What an exposed aspartate asks of a nanobody

An aspartate in the middle of a binding site is a strong landmark. It carries a negative charge, and a binder that covers it has to offer something in return. The aspartate here belongs to a fibronectin type-III domain-containing protein from Geobacteraceae, and the binder facing it is a nanobody, a single antibody domain that grips mainly with three loops, CDR1, CDR2 and CDR3. The structures and binding effects described below all come from computation; none was measured in a laboratory.

Target sequence: MLLGTGFDVKPVVKSSNAAYYLGAPGNFRVSRSEVSGELMVTATREKFAASYYLEICEGDVTEEGWKPVDTYVRCFRIVVAGLVPGKRYTFRIRGIGSKGVGPWATSATIMCV
Starting nanobody: QVQLVETGGGLVQTGGSLRLSCKASGRTSGIINMGWFRQAPGKERDFVAKIKWVLGTTTYADSVKGRFTISRDNASNMVYLLMNNLKPEDTAVYYCAAMEPSPYPSDYPEAYTYWGQGTQVTVSS

Co-folded model of the target and the binder:
Amino acid sequence: MLLGTGFDVKPVVKSSNAAYYLGAPGNFRVSRSEVSGELMVTATREKFAASYYLEICEGDVTEEGWKPVDTYVRCFRIVVAGLVPGKRYTFRIRGIGSKGVGPWATSATIMCV
Amino acid sequence: QVQLVETGGGLVQTGGSLRLSCKASGRTSGIINMGWFRQAPGKERDFVAKIKWVLGTTTYADSVKGRFTISRDNASNMVYLLMNNLKPEDTAVYYCAAMEPSPYPSDYPEAYTYWGQGTQVTVSS
């Protein structure tokens, strides 16, 4: 299996033969909920994703800072509870499908209230 | 590469309490959820409770809400299941399980990669 290994180029090919394709979930965004200590994330579903894996990073984004949140069947209005008001958070999400995982999508950084 | 060992099962009277423990060892860095499942004779393995490994958020099956409490101690890699007000229908082998990212929902046994050997809980009338 050969996936794009170049750092600067990821070819995007749309196949008219309905080939399997698992991309980064689109329009991934974070917002505050009405509940203190919670944030809400939402993305556009991917056709071939069976689930979505979400990670969270507190403070400045570093590779070591990503911690697991959970997997979800749907990527619409995921509520993340148990956060600390006053802290800043960034999220990333990827689809999981029958043939493996898709690329990450990363949110803006937001302060939990 | 993760080993799970349950302890704390046994025989208890209806209305009684029991606390199960699960020790996780090995390469635990990929775990996102820990959970408890149970299997009564002749039945499928059923979800009981889960806890997010990092954030600590808990989820329970409807049949145990208000009676069972899952908790964790990340320093010791321990997960606990406190079972109060036990009923005969709670009789089962209880399994600790650990999940890495999976295409299956986290309340399905198929989502869990690692399993303990189970501990018997028997609730007498």

Residues are numbered sequentially along each chain. The landmark is the target's Asp70, which lies in a strand with Lys67, Pro68 and Val69 just before it. In the starting model, three nanobody residues serve it: Lys50 and Lys52 in CDR2 form salt bridges, and Asn33 in CDR1 forms a hydrogen bond. Around this polar center the contacts are mostly greasy. The nanobody's Ile32 rests against the target's Tyr53, Pro68 and Asp70, Leu55 covers Val69 and Leu83, and a proline-rich CDR3 reaches over to Tyr53, Ile96 and Val73. Each trial below changes the best design so far, called the parent sequence.

Trial 1 is V54R, in CDR2. The parent's Val54 lies against the target's Lys67 and Pro68. With arginine there, predicted affinity falls sharply, and the parent sequence stays. The model finds no placement of the variant it can trust, so there are no new contacts to read. A likely reason is charge: arginine and the target's Lys67 are both positive, and valine avoided that conflict.

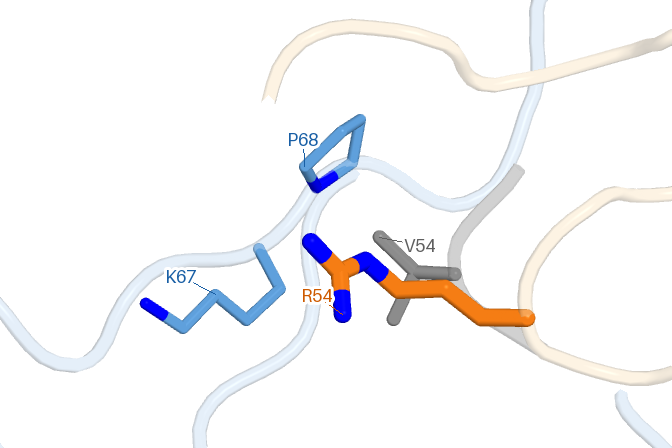
Close-up of V54R, with the old side chain gray, the new one orange, and the target's Lys67 and Pro68 in blue. These views use one predicted model apiece and draw its polar contacts as dashes; the text follows the consensus of the predictions, so the two can differ.

Trial 2 moves to CDR3 with Y108L. Tyr108 has no lasting contact with the target. The swap leaves predicted affinity about where it was, and the parent sequence is kept. Leu108 makes no lasting contact either, which probably explains why exchanging a large aromatic ring for a smaller greasy chain matters so little.

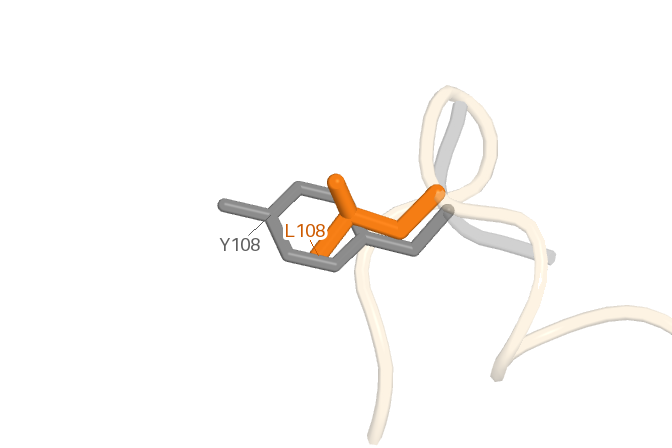
Close-up of Y108L, where no target residue is close enough to be drawn.

Trial 3 is T57V, near the end of CDR2, where Thr57 only grazes the target's Ala81. The mutation is expected to hurt, by a clear but not drastic margin, so threonine remains in the parent sequence. Yet Val57 sits more firmly against Ala81 than threonine did. The contacts do not explain the loss, and they are a reminder that one added greasy contact does not guarantee a better prediction.

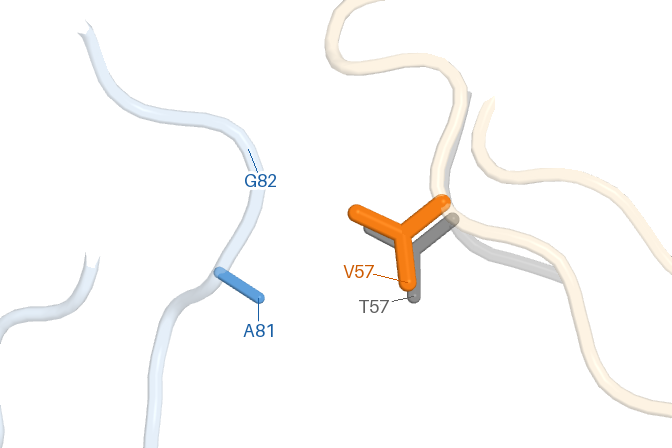
Close-up of T57V beside the target's Ala81 and Gly82.

Trial 4 is Y104F, in CDR3. It removes only the hydroxyl group of Tyr104, a residue that lightly brushes the target's Thr71. Predicted affinity is essentially unchanged, and the parent sequence stays as it is. Phe104 brushes Thr71 just as lightly, so the hydroxyl seems to contribute little here.

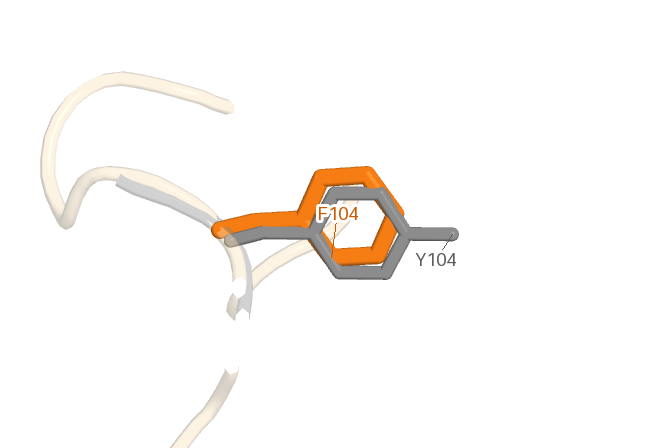
Close-up of Y104F, with no target residue near enough to be drawn.

Trial 5 is S102T, also in CDR3. The backbone of Ser102, not its side chain, forms a hydrogen bond to the target's Ser51. Threonine at this position lowers predicted affinity, and the parent sequence keeps its serine. The variant's position on the target can't be modelled with confidence, so the fate of that hydrogen bond is unknown. Threonine is bulkier than serine, and the extra bulk may be unwelcome in a stretch whose backbone has work to do.

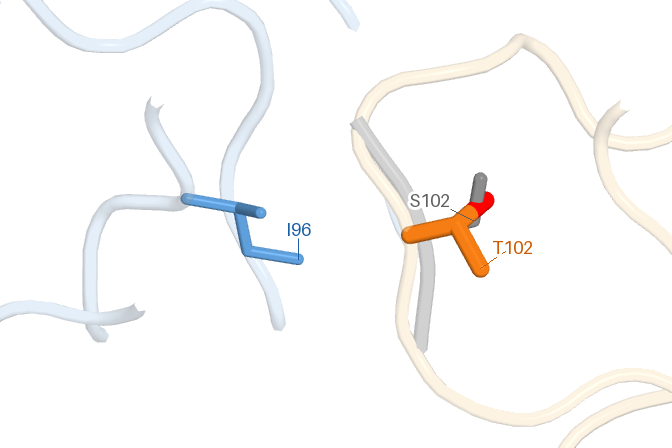
Close-up of S102T, with the target's Ile96 drawn.

Trial 6 is I31E, in CDR1. Ile31 makes slight contact with the target's Pro68. Replacing it with glutamate is expected to hurt badly, and the parent sequence is retained. The model offers no dependable pose for the result. The probable problem is polarity: a charged side chain takes the place of a greasy one next to a proline, which cannot repay the charge.

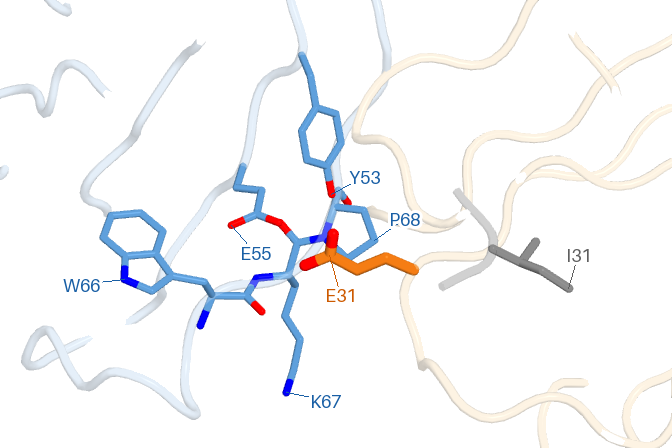
Close-up of I31E, laid onto the earlier design's pose, with the target's Tyr53, Glu55, Trp66, Lys67 and Pro68 drawn.

Trial 7 is P103V, in CDR3. Pro103 sits against the target's Ile96. With valine, predicted affinity rises, and P103V is carried forward into a new parent sequence. Val103 still covers Ile96 and now reaches Ala50 as well. The added greasy contact is a plausible source of the gain.

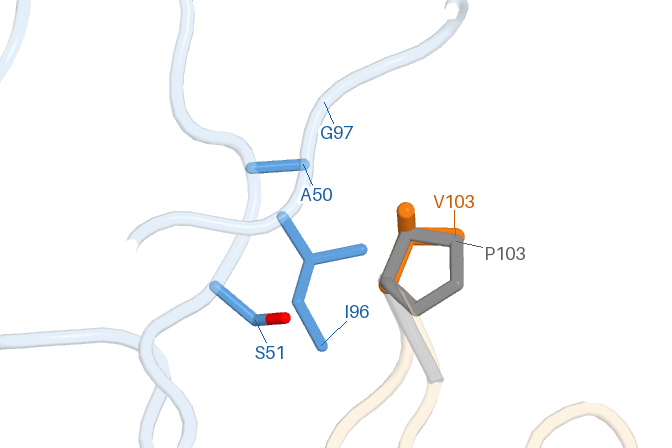
Close-up of P103V, with the target's Ala50, Ser51, Ile96 and Gly97 drawn.

Trial 8 combines K50Q + V54K + V103Y. In the parent, Lys50 holds a salt bridge with the target's Asp70, Val54 lies on Lys67 and Pro68, and the new Val103 covers Ala50 and Ile96. Together the three changes cause a large drop in predicted affinity, and the parent sequence stands. No reliable pose emerges, and the blame can't be divided among them. One concern is easy to name, though: glutamine has no charge, so it cannot replace the salt bridge of Lys50.

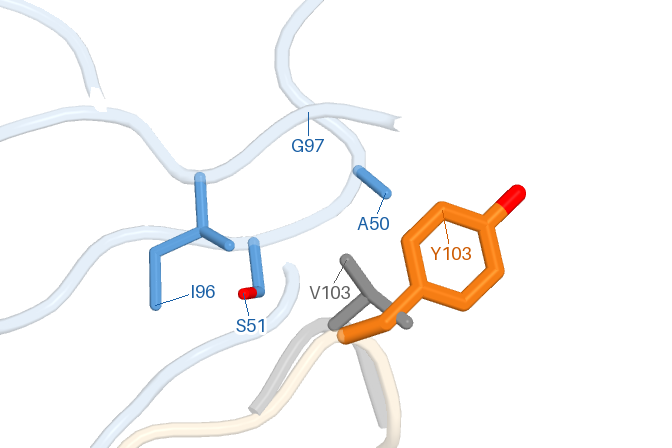
Close-up of V103Y from the triple mutant, laid onto the earlier design's pose, with the target's Ala50, Ser51, Ile96 and Gly97 drawn.

Trial 9 returns to Y108L, this time with Val103 in the background. Tyr108 still has no lasting contact with the target. Once more predicted affinity barely moves, and the parent sequence keeps its tyrosine. Leu108 touches nothing steadily, so the position looks just as tolerant in this background.

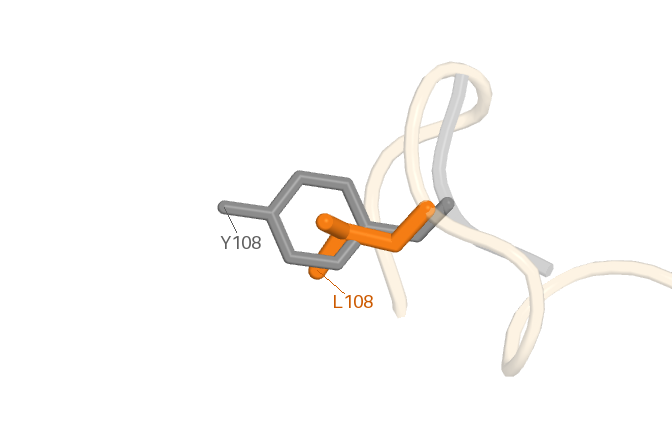
Close-up of Y108L in the newer background, again with no target residue close enough to be drawn.

Trial 10 is S106T, in CDR3, where Ser106 lightly touches the target's Asp70. The mutation is expected to help, and it joins P103V in the parent sequence. Thr106 keeps the light touch on Asp70 and adds another on Thr71. Its extra methyl group may account for that added reach, though both contacts are slight.

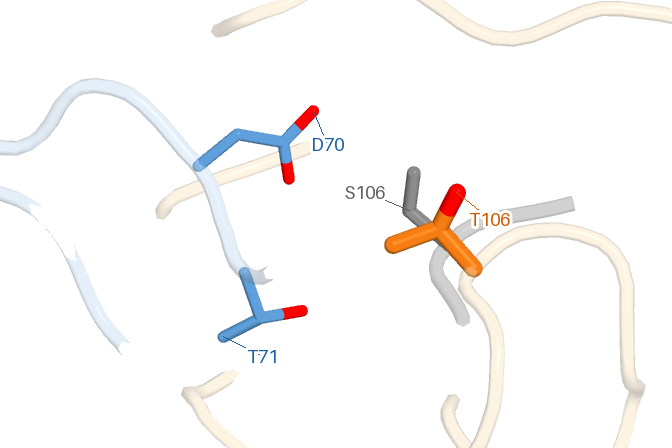
Close-up of S106T, with the target's Asp70 and Thr71 drawn.

Trial 11 combines N33G + K52R + V103P. Asn33 hydrogen-bonds to the target's Asp70. Lys52 forms a salt bridge with the same aspartate and also covers Val69. Val103 now lies on Ala50, Ile96 and Gly97. The combination sends predicted affinity down steeply, and the parent sequence is unchanged. The model is unsure where the variant sits, and this trial alone cannot single out a cause. Glycine, however, has no side chain with which to replace asparagine's polar contact.

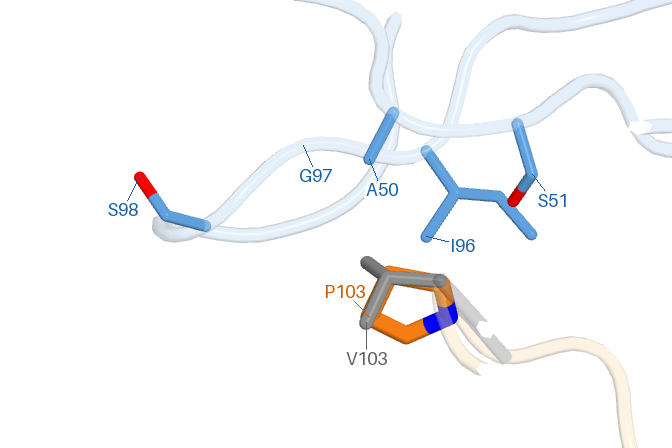
Close-up of V103P from the triple mutant, with the target's Ala50, Ser51, Ile96, Gly97 and Ser98 drawn.

Trial 12 is K52R + V103P + Y104F. Two of these mutations come from the previous trial, but Asn33 is left alone. The parent's Lys52 and Val103 have the contacts just described, and Tyr104 still brushes Thr71. This time predicted affinity rises, and all three mutations enter the parent sequence. Arg52 preserves the salt bridge with Asp70 while giving up Val69, Pro103 is back on Ile96 alone, and Phe104 touches Thr71 as lightly as before. Elsewhere, the unchanged Thr57 now rests against Ala81. Arginine keeps the positive charge that Asp70 calls for, but the contacts do not show which change brings the gain. The result does cast suspicion on N33G in the previous trial, without proving the case.

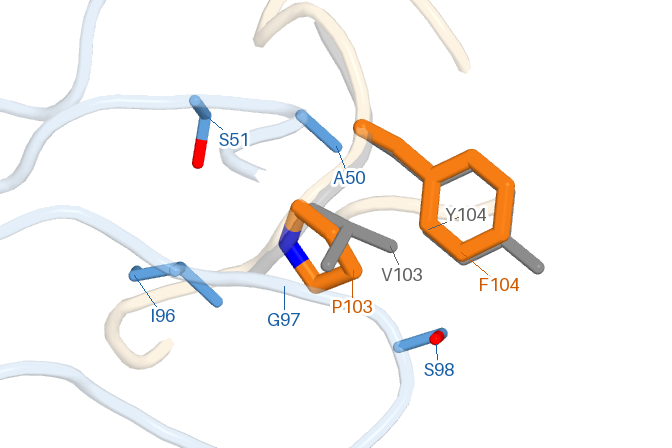
Close-up of V103P and Y104F, with the target's Ala50, Ser51, Ile96, Gly97 and Ser98 drawn.

Trial 13 is P103L, at the CDR3 position that covers the target's Ile96. Leucine produces a severe fall in predicted affinity, and proline stays in the parent sequence. No trustworthy pose is available. Greasiness alone evidently isn't enough here; leucine's larger side chain may fit less well than proline or valine.

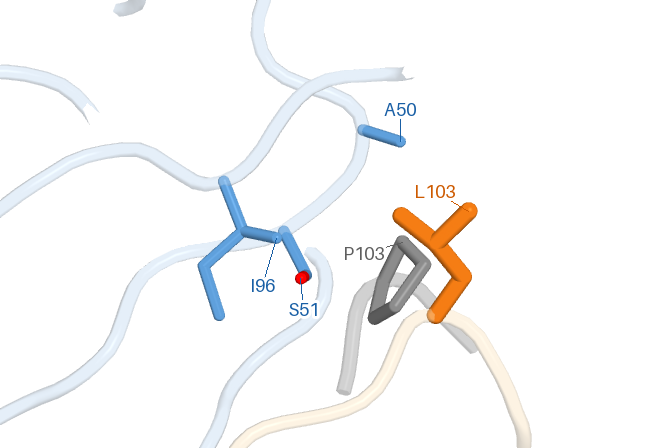
Close-up of P103L, with the target's Ala50, Ser51 and Ile96 drawn.

Trial 14 is I32W, in CDR1. Ile32 touches three target residues at once: Tyr53, Pro68 and Asp70. Tryptophan is expected to hurt a great deal, and the parent sequence holds on to isoleucine. The modelled placement is too uncertain to interpret. Tryptophan is much bulkier, and a spot already filled by isoleucine may have no room for it.

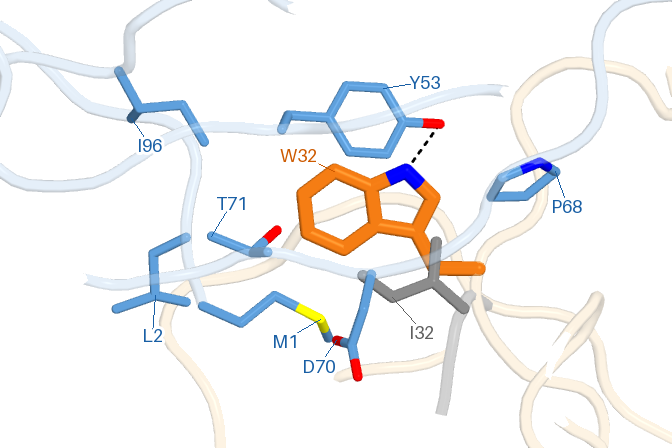
Close-up of I32W, with the target's Met1, Leu2, Tyr53, Pro68, Asp70, Thr71 and Ile96 drawn.

Trial 15 is L55W, in CDR2, where Leu55 covers the target's Val69 and Leu83. Predicted affinity drops heavily, and leucine remains in the parent sequence. Here the new contacts can be seen. Trp55 lies on Ile56 and its side chain hydrogen-bonds to the backbone of Pro68, but the contacts with Val69 and Leu83 are gone. Nearby, Val54 loses Lys67 and Thr57 loses Ala81. The larger ring system probably disturbs its neighbors, costing more than it gains.

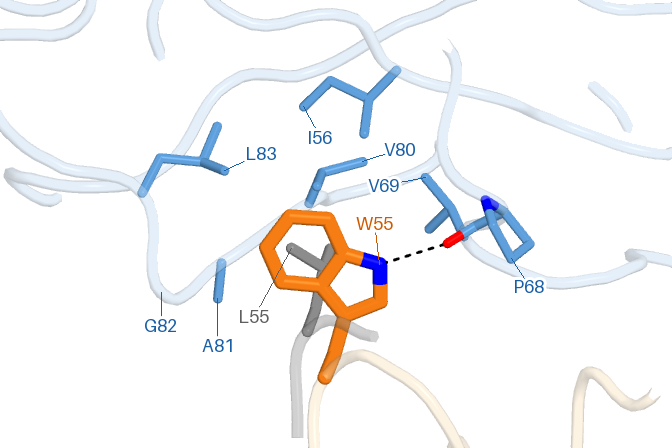
Close-up of L55W, with the target's Ile56, Pro68, Val69, Val80, Ala81, Gly82 and Leu83 drawn.

Trial 16 is R52W, in CDR2. Arg52 lies against the target's Asp70 and forms a salt bridge with it. With tryptophan, predicted affinity falls by a wide margin, and the parent sequence keeps arginine. The variant has no confident placement. Tryptophan is uncharged, so it cannot form the salt bridge, which is the likeliest reason for the loss.

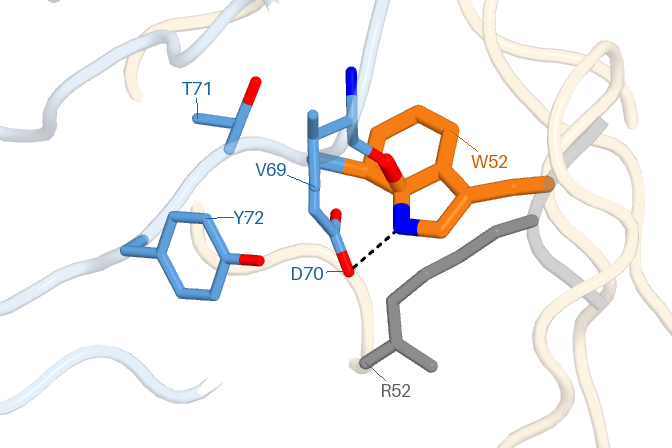
Close-up of R52W, with the target's Val69, Asp70, Thr71 and Tyr72 drawn.

The best design is therefore the parent sequence that came out of trial 12. It differs from the start by K52R, Y104F and S106T, with position 103 back to proline, and its predicted affinity is far higher than that of the starting nanobody.

Final nanobody: QVQLVETGGGLVQTGGSLRLSCKASGRTSGIINMGWFRQAPGKERDFVAKIRWVLGTTTYADSVKGRFTISRDNASNMVYLLMNNLKPEDTAVYYCAAMEPSPFPTDYPEAYTYWGQGTQVTVSS

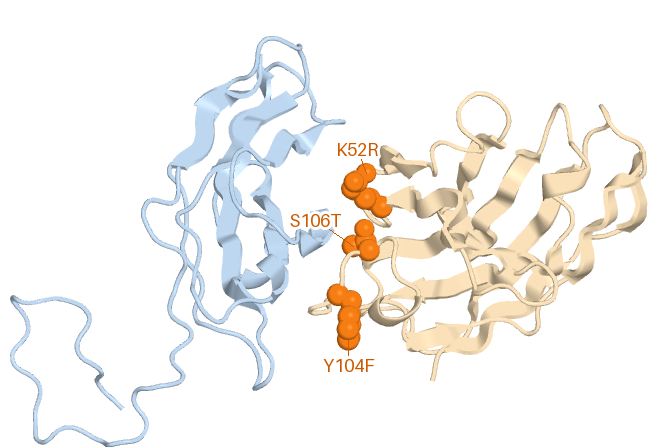
The whole final complex, with the target in pale blue, the nanobody in pale orange, and the side chains that differ from the start shown as orange spheres.

What does this target want from a binder? Above all, the predictions favor answering Asp70 with positive charge. Position 52 works with lysine or arginine and fails with tryptophan. Lys50 supplies a second salt bridge, and Asn33 adds a hydrogen bond; both are worth keeping, although each was replaced only alongside other mutations.

Around that center, the predictions favor compact, greasy side chains that fit their spots: isoleucine at 32, valine at 54 and leucine at 55. Tryptophan is predicted to be costly at both 32 and 55. Arginine at 54 faces the target's Lys67 and is best avoided; lysine there looks doubtful too, though it was tried only in a combination. Glutamate at 31 is another change to avoid.

In CDR3, position 103 accepts proline or valine over Ile96, while leucine does badly and tyrosine appeared only in a failed combination. Serine is preferred over threonine at 102, but threonine over serine at 106. Threonine also beats valine at 57, for reasons the contacts leave open. Position 108, which makes no steady contact, tolerates change but offers little to gain. The broad lesson is to match the charge of Asp70 first, then fill the greasy surroundings without overfilling them.